User: The target is a heavy metal transport/detoxification protein from Cyanophyceae, and the binder is an antibody Fv.

Target sequence: MTIQLTIPKLACSSCADAVTTAIKKVDAAATVKADTKTKTVSVETQASETVVKEAIASAGYPSI

Starting design: VH: EVQLVESGAEVKKPGSSVKVSCKASGDTLRNLDISWVRQAPGQGLEWMGGIIPIYDYTNYAQKFQGRVTITADESTSTAYMELSSLRSEDTAVYYCARVNDVEFDDGRSDDIIDVWGQGTTVTVSS VL: QSALTQPASVSGSLGQSVTISCTGSSSDIGGGFYVSWYQQHPGKAPNLMIYDTYRASGVSNRFSGSKSGNTASLTISGLQAEDEADYYCSSENFPDEFVFGGGTKLTVL

Modelled complex:
């Protein structure tokens, strides 16, 4: 399923890498597309939105 | 070309509040991520906080949490920074500045501060 | 929060080169170290010179940025009188704050 998230703290490529790493710890097969300009992340994953949001928030990137 | 013009200098008493305005031109304020940075006399630059108007999202430096409020009024193309409970150490020049996302040739990117207002001098004295 | 450490002052003679360092304590977000450099003349707003290792639009090629580990460097070659200013480095402190170094006063002799 596709999850769309807005992450206002997604400021740079290093931040995008950290978010991607956090998601892949939950689902190694996930596809992650991050856009630092719009502060958005698109996730193709088998994991639930709640699990993905919690993983990202625990890494320091709460979604709105 | 984006330009930021700030309100005039202010003299304030301890314990009062100040609200500095930052009028944007050259783009819609909704598209502009604005930060506020201050500089005490003879001191360095200090980030206070910022706003992303399209997400109605504010973030404040820990030092200023509870004393600073940053807002944007898209109808007047003006951002505001209000600092309350002023003390003498709040005497500084206050800058508004645009944050821009810059993409490098290798496809990586970063948020940077690239356009600065002229600064507003706020003096806190009894 | 992480701090950026700069020397308080540097000096160089006309036509020479100087290097100003900016050292972060660490990066704990799993990403790279990205630093911007600002020039500030007395009574003026800061002006963006370098972001990471790229020059801002209109900035002389006498200004260059480099980095190694958690240290970024601004090098100014062919020093001119107008280069006398304060120089600040800045990076994002995790998660979304901008952090500035203490500033370096450059004196051109």
């Amino acid at each position: 399923m596709t999850i769309q998230l807005t992450i206002p703290k997604l400021a740079c490529s290093s931040c995008a890498d950290a978010v991607t790493t956090a998601i892949k710890k939950v689902d190694a097969a996930a596809t992650v597309k991050a856009d630092t300009k719009t502060k958005t992340v698109s996730v193709e994953t088998q994991a639930s939105e709640t699990v993905v949001k919690e993983a990202i928030a625990s890494a320091g990137y709460p979604s709105i | 070309e984006v330009q930021l013009v700030e309100s005039g200098a202010e003299v304030k008493k301890p314990g009062s509040s100040v609200k500095v305005s930052c009028k944007a031109s050259g783009d819609t304020l909704r598209n502009l991520d604005i930060s506020w940075v201050r500089q005490a006399p003879g001191q360095g630059l200090e980030w206070m906080g910022g706003i992303i108007p399209i997400y109605d999202y504010t973030n404040y430096a820990q030092k200023f949490q509870g004393r600073v409020t940053i807002t944007a009024d898209e109808s007047t193309s003006t951002a505001y920074m209000e600092l309350s409970s002023l003390r003498s150490e709040d005497t500084a020049v206050y800058y508004c500045a645009r944050v821009n996302d810059v993409e490098f040739d290798d496809g990586r990117s970063d948020d940077i501060i690239d356009v600065w207002g002229q600064g507003t001098t706020v003096t806190v004295s009894s | 929060q992480s701090a950026l450490t700069q020397p308080a002052s540097v000096s160089g003679s006309l036509g020479q080169s100087v290097t100003i360092s900016c050292t972060g304590s660490s990066s704990d977000i799993g990403g790279g170290f990205y630093v911007s450099w600002y020039q500030q003349h007395p009574g003026k707003a800061p002006n963006l010179m370098i972001y990471d290792t790229y020059r801002a639009s209109g900035v002389s090629n006498r200004f260059s940025g480099s980095k190694s580990g958690n240290t970024a460097s601004l090098t100014i070659s062919g020093l001119q009188a107008e280069d006398e200013a304060d120089y600040y480095c800045s990076s994002e402190n995790f998660p979304d704050e901008f952090v500035f170094g203490g500033g370096t006063k450059l004196t051109v002799l």

How does this design sit on the target?

Reply: All structures and binding effects here come from computer models, not measurements. Numbering runs sequentially along each chain.

In CDR-H3, VH Ser109 and Asp111 pair backbone to backbone with target Ser13 and Ala11. VH Arg108 and Asp111 form salt bridges with target Asp17 and Lys39, and VH Asp101 meets target Thr36 and Lys37. In CDR-H2, VH Ile52 and Tyr57 rest on target Pro8, while VH Tyr55 lies against target Thr6, Thr38, Lys39 and Ile64. CDR-L1 reaches target Ser14, and CDR-L3 touches target Lys9 and Tyr61.

User: What does VL P95G do in the first trial?

Reply: VL Pro95, in CDR-L3, leans on target Lys9. The mutation is expected to help, so this variant becomes the incumbent, the best design so far. Glycine only brushes target Lys9, Ala11 and Cys15, so contacts do not explain the gain; a freer backbone may let the loop settle better.

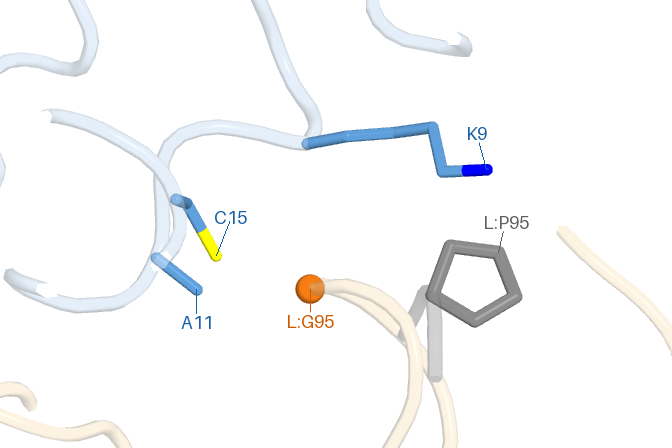
VL P95G near target Lys9, Ala11 and Cys15, with the old binder overlaid on the new pose, the old side chain gray, the new residue orange and the target blue. Throughout, dashed lines are the polar contacts of just the one model drawn; some don't hold up in repeat predictions, and the text doesn't count them.

User: What about VL E92L?

Reply: VL Glu92, also in CDR-L3, sits against target Ala11. Predicted affinity increases, and the mutation is kept. Leucine holds the same contact, and probably suits alanine's methyl group better than a carboxylate does. Elsewhere, VL Asp96 gains a salt bridge to target Lys9, while VH Asp110 eases off target Cys12.

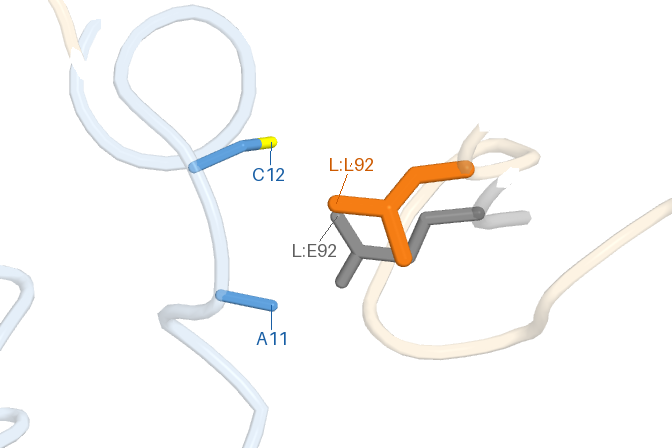
VL E92L beside target Ala11 and Cys12.

User: And VL D96T?

Reply: VL Asp96 lies against target Lys9 and makes that salt bridge. The variant is predicted to bind far more weakly, so the incumbent stays. Threonine merely grazes the lysine, which suggests that the charge pairing matters.

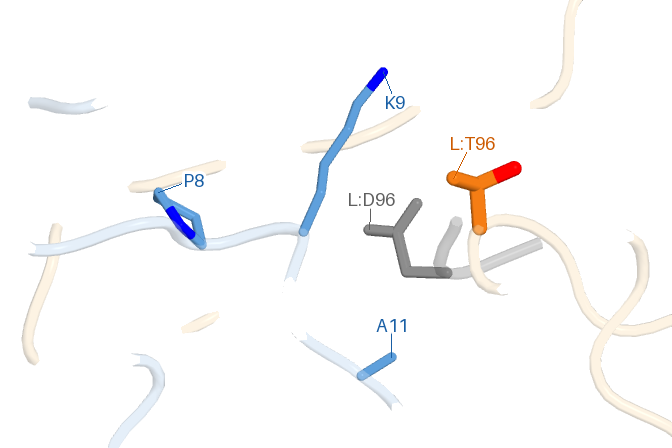
VL D96T with target Pro8, Lys9 and Ala11.

User: How do VH Y57F and VL G31H fare together?

Reply: VH Tyr57 rests on target Pro8, and the backbone of VL Gly31, in CDR-L1, hydrogen-bonds to target Ser14. The pair is expected to hurt badly and is dropped. Phenylalanine touches target Pro8 and Lys9, while VL His31 keeps the backbone bond and adds target Cys12 and Cys15. These extra contacts do not explain the loss, and neither mutation can be blamed alone.

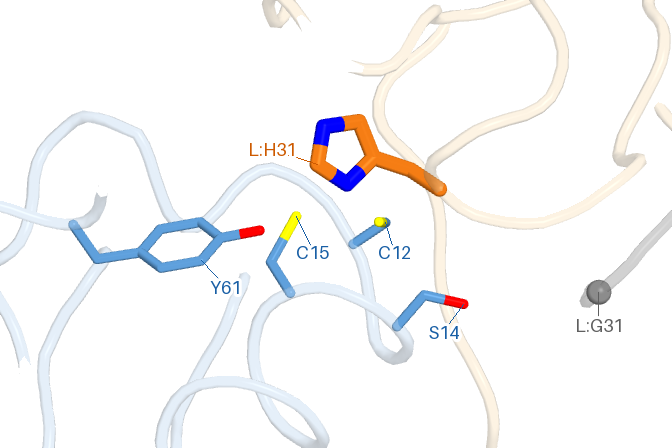
VL G31H near target Cys12, Ser14, Cys15 and Tyr61, with the old binder overlaid on the new pose.

User: What happens with VH R108D?

Reply: VH Arg108 lies along a target helix, touching Ser13, hydrogen-bonding to Ser14 and pairing with Asp17. Predicted affinity decreases sharply, so arginine stays. Aspartate retains only the Ser13 contact, and its negative charge probably repels target Asp17.

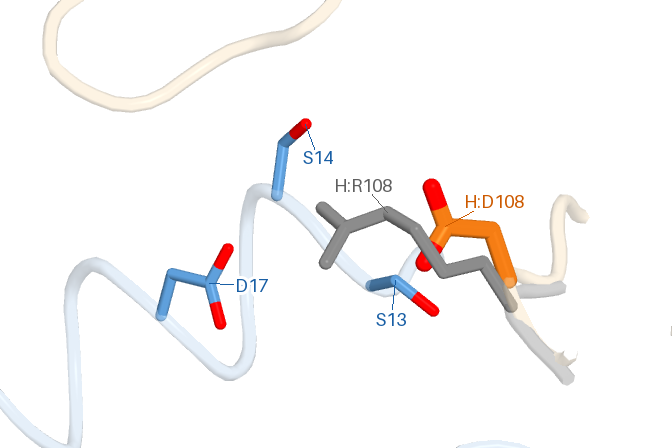
VH R108D beside target Ser13, Ser14 and Asp17.

User: And VH Y55A?

Reply: In the incumbent, VH Tyr55 covers target Thr6, Lys39 and Ile64 and hydrogen-bonds to the backbone of target Thr38. The variant is predicted to bind much more weakly and is set aside. Its pose is too uncertain to read contacts from, but a methyl group is presumably too small to cover this patch.

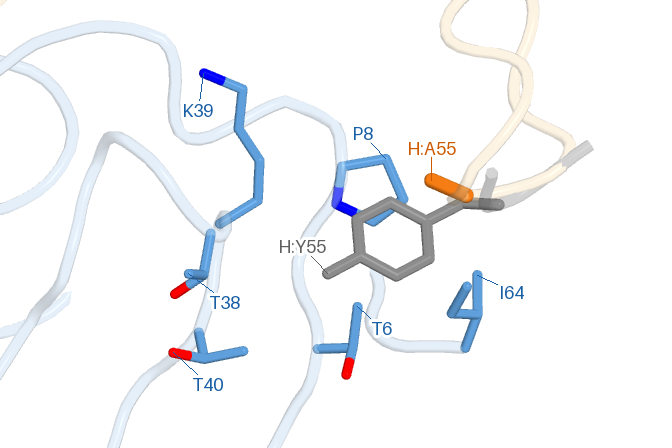
VH Y55A overlaid on the earlier pose, near target Thr6, Thr38, Lys39 and Ile64.

User: What about VH Y55I?

Reply: This replaces the same ring and its bond to target Thr38. The mutation is expected to hurt, and tyrosine remains. Isoleucine touches target Thr6, Pro8, Lys39 and Ile64 without that bond. VH Asp110 regains target Cys12, but VH Ile52, VL Gly31 and VL Leu92 each lose a contact, hinting that the side chain's shape shifts the wider fit.

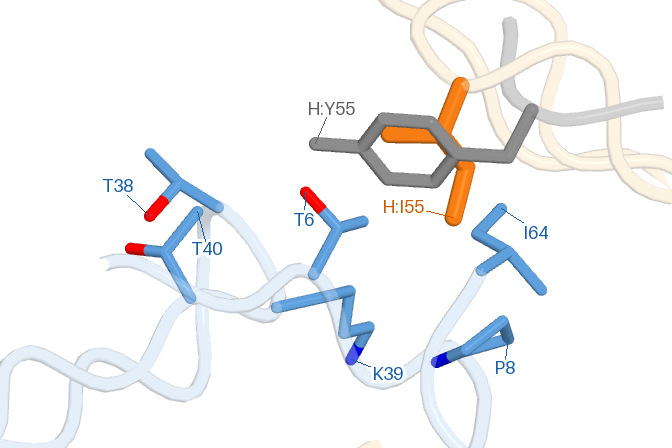
VH Y55I among target Thr6, Pro8, Thr38, Lys39 and Ile64.

User: How does VH D110I do?

Reply: VH Asp110, in CDR-H3, only skims target Ala11, Cys12 and Ser13. Predicted affinity decreases greatly, and the incumbent stands. No reliable pose emerges. A bulky, branched side chain may disturb the backbone hydrogen bonds made by its neighbours on either side.

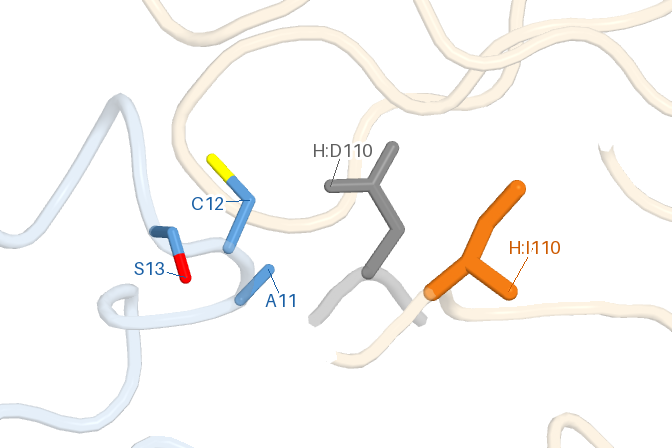
VH D110I overlaid on the earlier pose, near target Ala11, Cys12 and Ser13.

User: What does VH R108H do?

Reply: The arginine engages target Ser13, Ser14 and Asp17. With histidine the design is predicted to bind more weakly, so it is not kept. Only the Ser13 contact survives, and VH Ser109 loses its hydrogen bond to target Thr36. Shorter and mostly uncharged, histidine probably cannot replace the salt bridge.

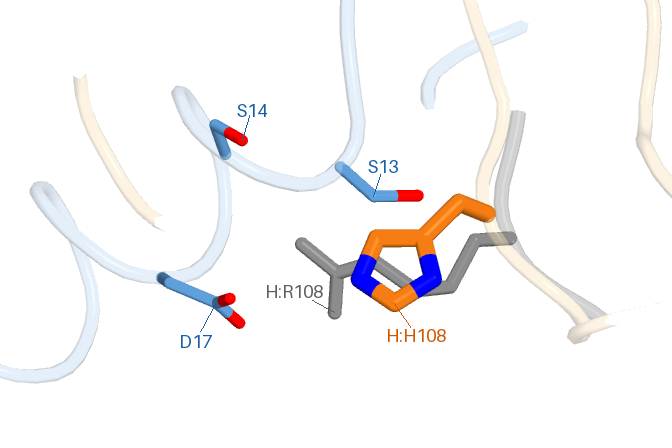
VH R108H beside target Ser13, Ser14 and Asp17.

User: And a trial combining VH I52F with VH D111V?

Reply: VH Ile52 touches target Pro8, while VH Asp111 lies against target Ala11, bonds to its backbone and pairs with target Lys39. Together the mutations are expected to hurt severely, and both are discarded. The model cannot place this variant with confidence. Losing the salt bridge or crowding Pro8 could be responsible, but the trial does not separate them.

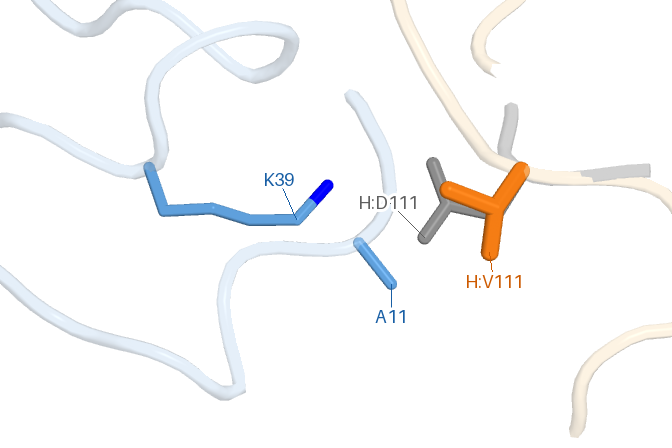
VH D111V overlaid on the earlier pose, near target Ala11 and Lys39.

User: What about VH D110S?

Reply: The aspartate has only glancing contact with target Ala11, Cys12 and Ser13. This variant is predicted to bind more tightly and becomes the incumbent. Serine just brushes target Ala11 and Cys12, so no new contact accounts for it. Given the isoleucine result, this spot seems to prefer something small and polar, with no need for a charge.

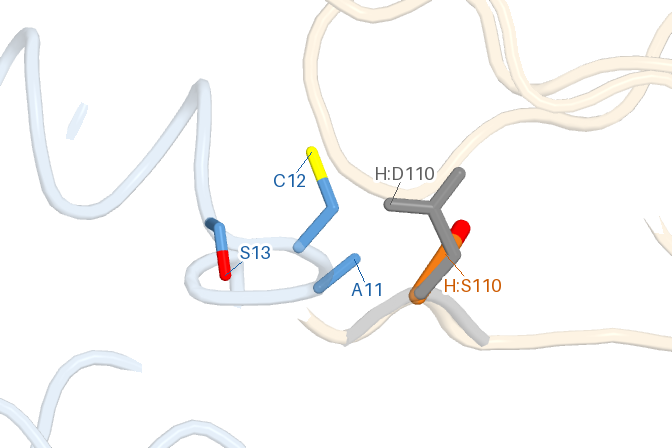
VH D110S beside target Ala11, Cys12 and Ser13.

User: How does VH Y55L compare?

Reply: VH Tyr55 still covers target Thr6, Lys39 and Ile64 and bonds to target Thr38. Predicted affinity is about the same, so tyrosine stays. Leucine touches target Thr6, Pro8 and Lys39, while VH Ile52 loses Pro8. The hydrogen bond thus looks dispensable given suitable bulk: alanine may be too small, and isoleucine may branch too near the backbone.

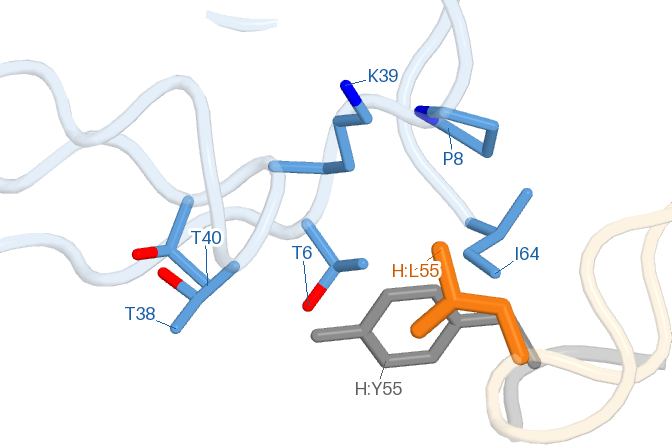
VH Y55L among target Thr6, Pro8, Thr38, Lys39 and Ile64.

User: What happens with VH D101H plus VL Y54N?

Reply: VH Asp101 touches target Thr36 and Lys37, with a hydrogen bond to the first and a salt bridge to the second. VL Tyr54, in CDR-L2, has no lasting target contact. The pair is expected to help, and both join the incumbent.

Histidine keeps those contacts except the salt bridge, and asparagine stays off the target. VH Ser109 gains a hydrogen bond to target Ser13, and VH Ile52 moves from target Pro8 to Lys39, which VH Tyr55 releases. The interface may be settling differently, but neither mutation can take the credit alone.

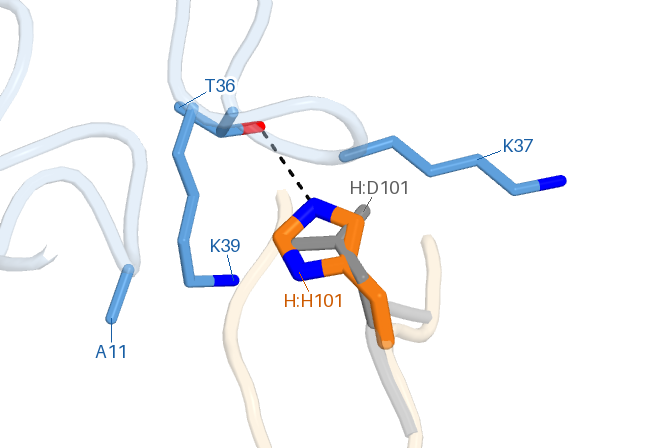
VH D101H with target Ala11, Thr36, Lys37 and Lys39.

User: And VH I52A?

Reply: VH Ile52 now leans on target Lys39. Predicted affinity decreases, so isoleucine is retained. Alanine makes no consistent contact, and VL Leu92 loses the one it has with target Cys12. The position probably needs more nonpolar reach than a methyl group offers.

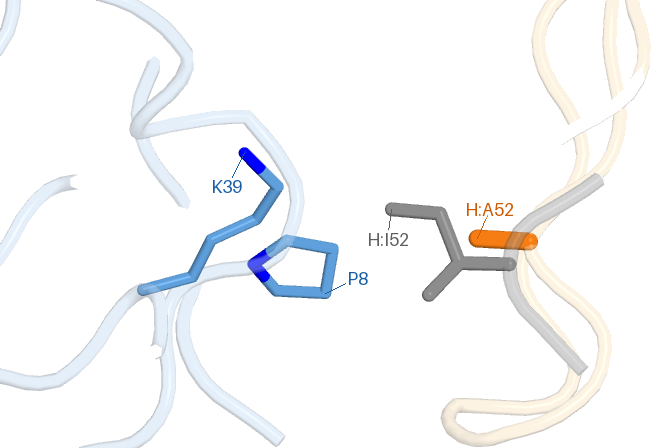
VH I52A near target Pro8 and Lys39.

User: What does VH S109A do?

Reply: VH Ser109 bonds to target Ser13 through its backbone, and to target Ser13 and Thr36 through its hydroxyl. The mutation is expected to make little difference, leaving the incumbent in place. Alanine preserves the backbone bonds, and VH His101 gains a bond to the backbone of target Lys37. Either the hydroxyl adds little or that new bond compensates.

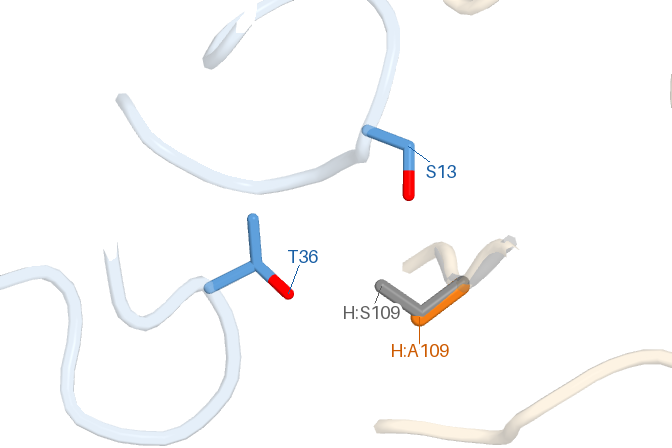
VH S109A beside target Ser13 and Thr36.

User: How about VL S27F with VL L92I?

Reply: VL Ser27, in CDR-L1, has no stable target contact, while VL Leu92 touches target Ala11 and Cys12. The variant is predicted to bind about as tightly, and neither mutation is adopted. Phenylalanine finds no partner, VL Ile92 keeps only Cys12, and VH Ile52 regains target Pro8. Either aliphatic residue may serve at VL 92, though the swap is not tested alone.

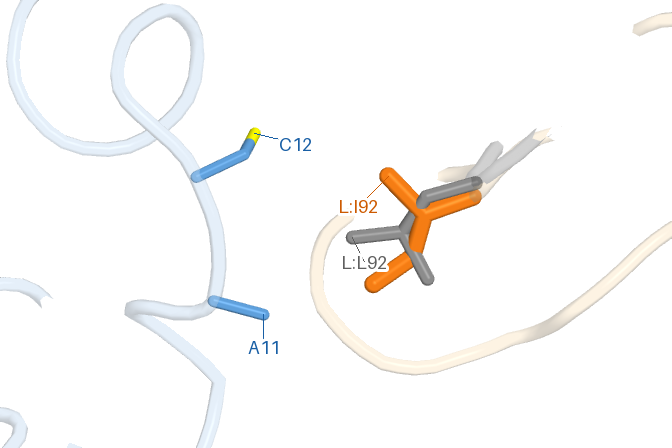
VL L92I beside target Ala11 and Cys12.

User: And VL G31A with VL E97Y?

Reply: VL Gly31 now only grazes target Ser14 and Asp17, and VL Glu97, in CDR-L3, has no regular partner on the target. Predicted affinity is essentially unchanged, so the incumbent holds. The alanine's backbone bonds to target Ser14, tyrosine reaches target Ala11, and VH Ile52 regains target Pro8. VL Asp96 loses its contact with target Lys9, however, so gains and losses may cancel.

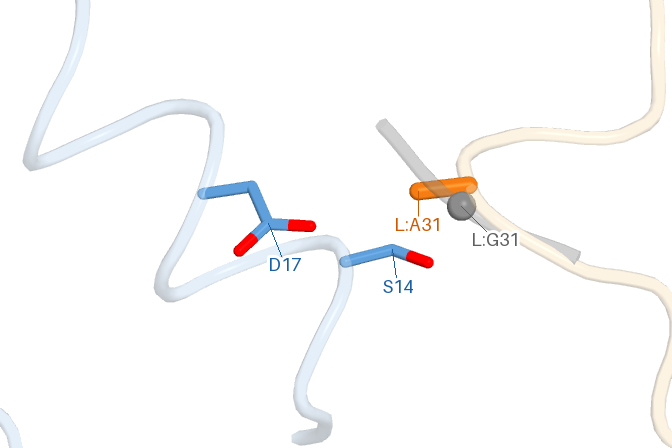
VL G31A near target Ser14 and Asp17.

User: Where does that leave the design?

Reply: The best overall carries VH D101H and D110S with VL Y54N, E92L and P95G. It is predicted to bind far more tightly than the start, with a confidently modelled interface.

Final design: VH: EVQLVESGAEVKKPGSSVKVSCKASGDTLRNLDISWVRQAPGQGLEWMGGIIPIYDYTNYAQKFQGRVTITADESTSTAYMELSSLRSEDTAVYYCARVNHVEFDDGRSSDIIDVWGQGTTVTVSS VL: QSALTQPASVSGSLGQSVTISCTGSSSDIGGGFYVSWYQQHPGKAPNLMIYDTNRASGVSNRFSGSKSGNTASLTISGLQAEDEADYYCSSLNFGDEFVFGGGTKLTVL

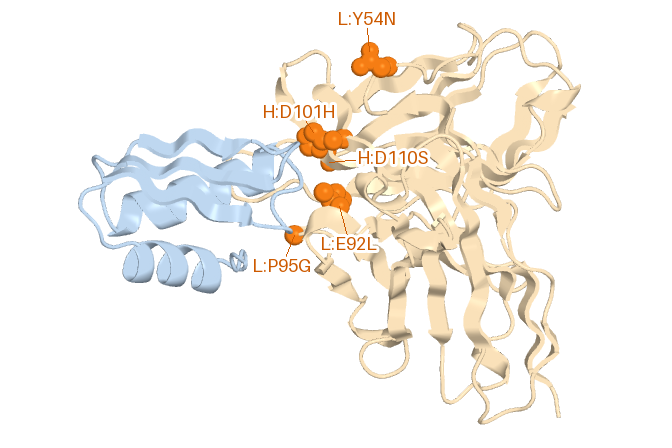
The whole final complex, with the target pale blue, the binder pale orange and side chains that differ from the start as orange spheres.

User: What does this target want from a binder?

Reply: The predictions favor a CDR-H3 whose backbone pairs with target Ala11 and Ser13, flanked by complementary charges. The clearest cases are VH Arg108 facing target Asp17 and VL Asp96 near target Lys9. VH Asp111 pairs with target Lys39, though it is never changed alone.

They also favor nonpolar bulk of a suitable shape: tyrosine or leucine at VH 55 over target Thr6, isoleucine at VH 52, and leucine rather than glutamate at VL 92 by target Ala11 and Cys12. Small residues suit the loop positions that only skim the target, with serine at VH 110 and glycine at VL 95. Histidine at VH 101 is favored in company with VL Y54N, and VH 109 accepts serine or alanine.

The predictions argue against removing the charge at VH 108 or VL 96, shrinking VH 52 or VH 55 to alanine, and placing isoleucine at VH 55 or VH 110. Extra contacts alone are no assurance of tighter predicted binding.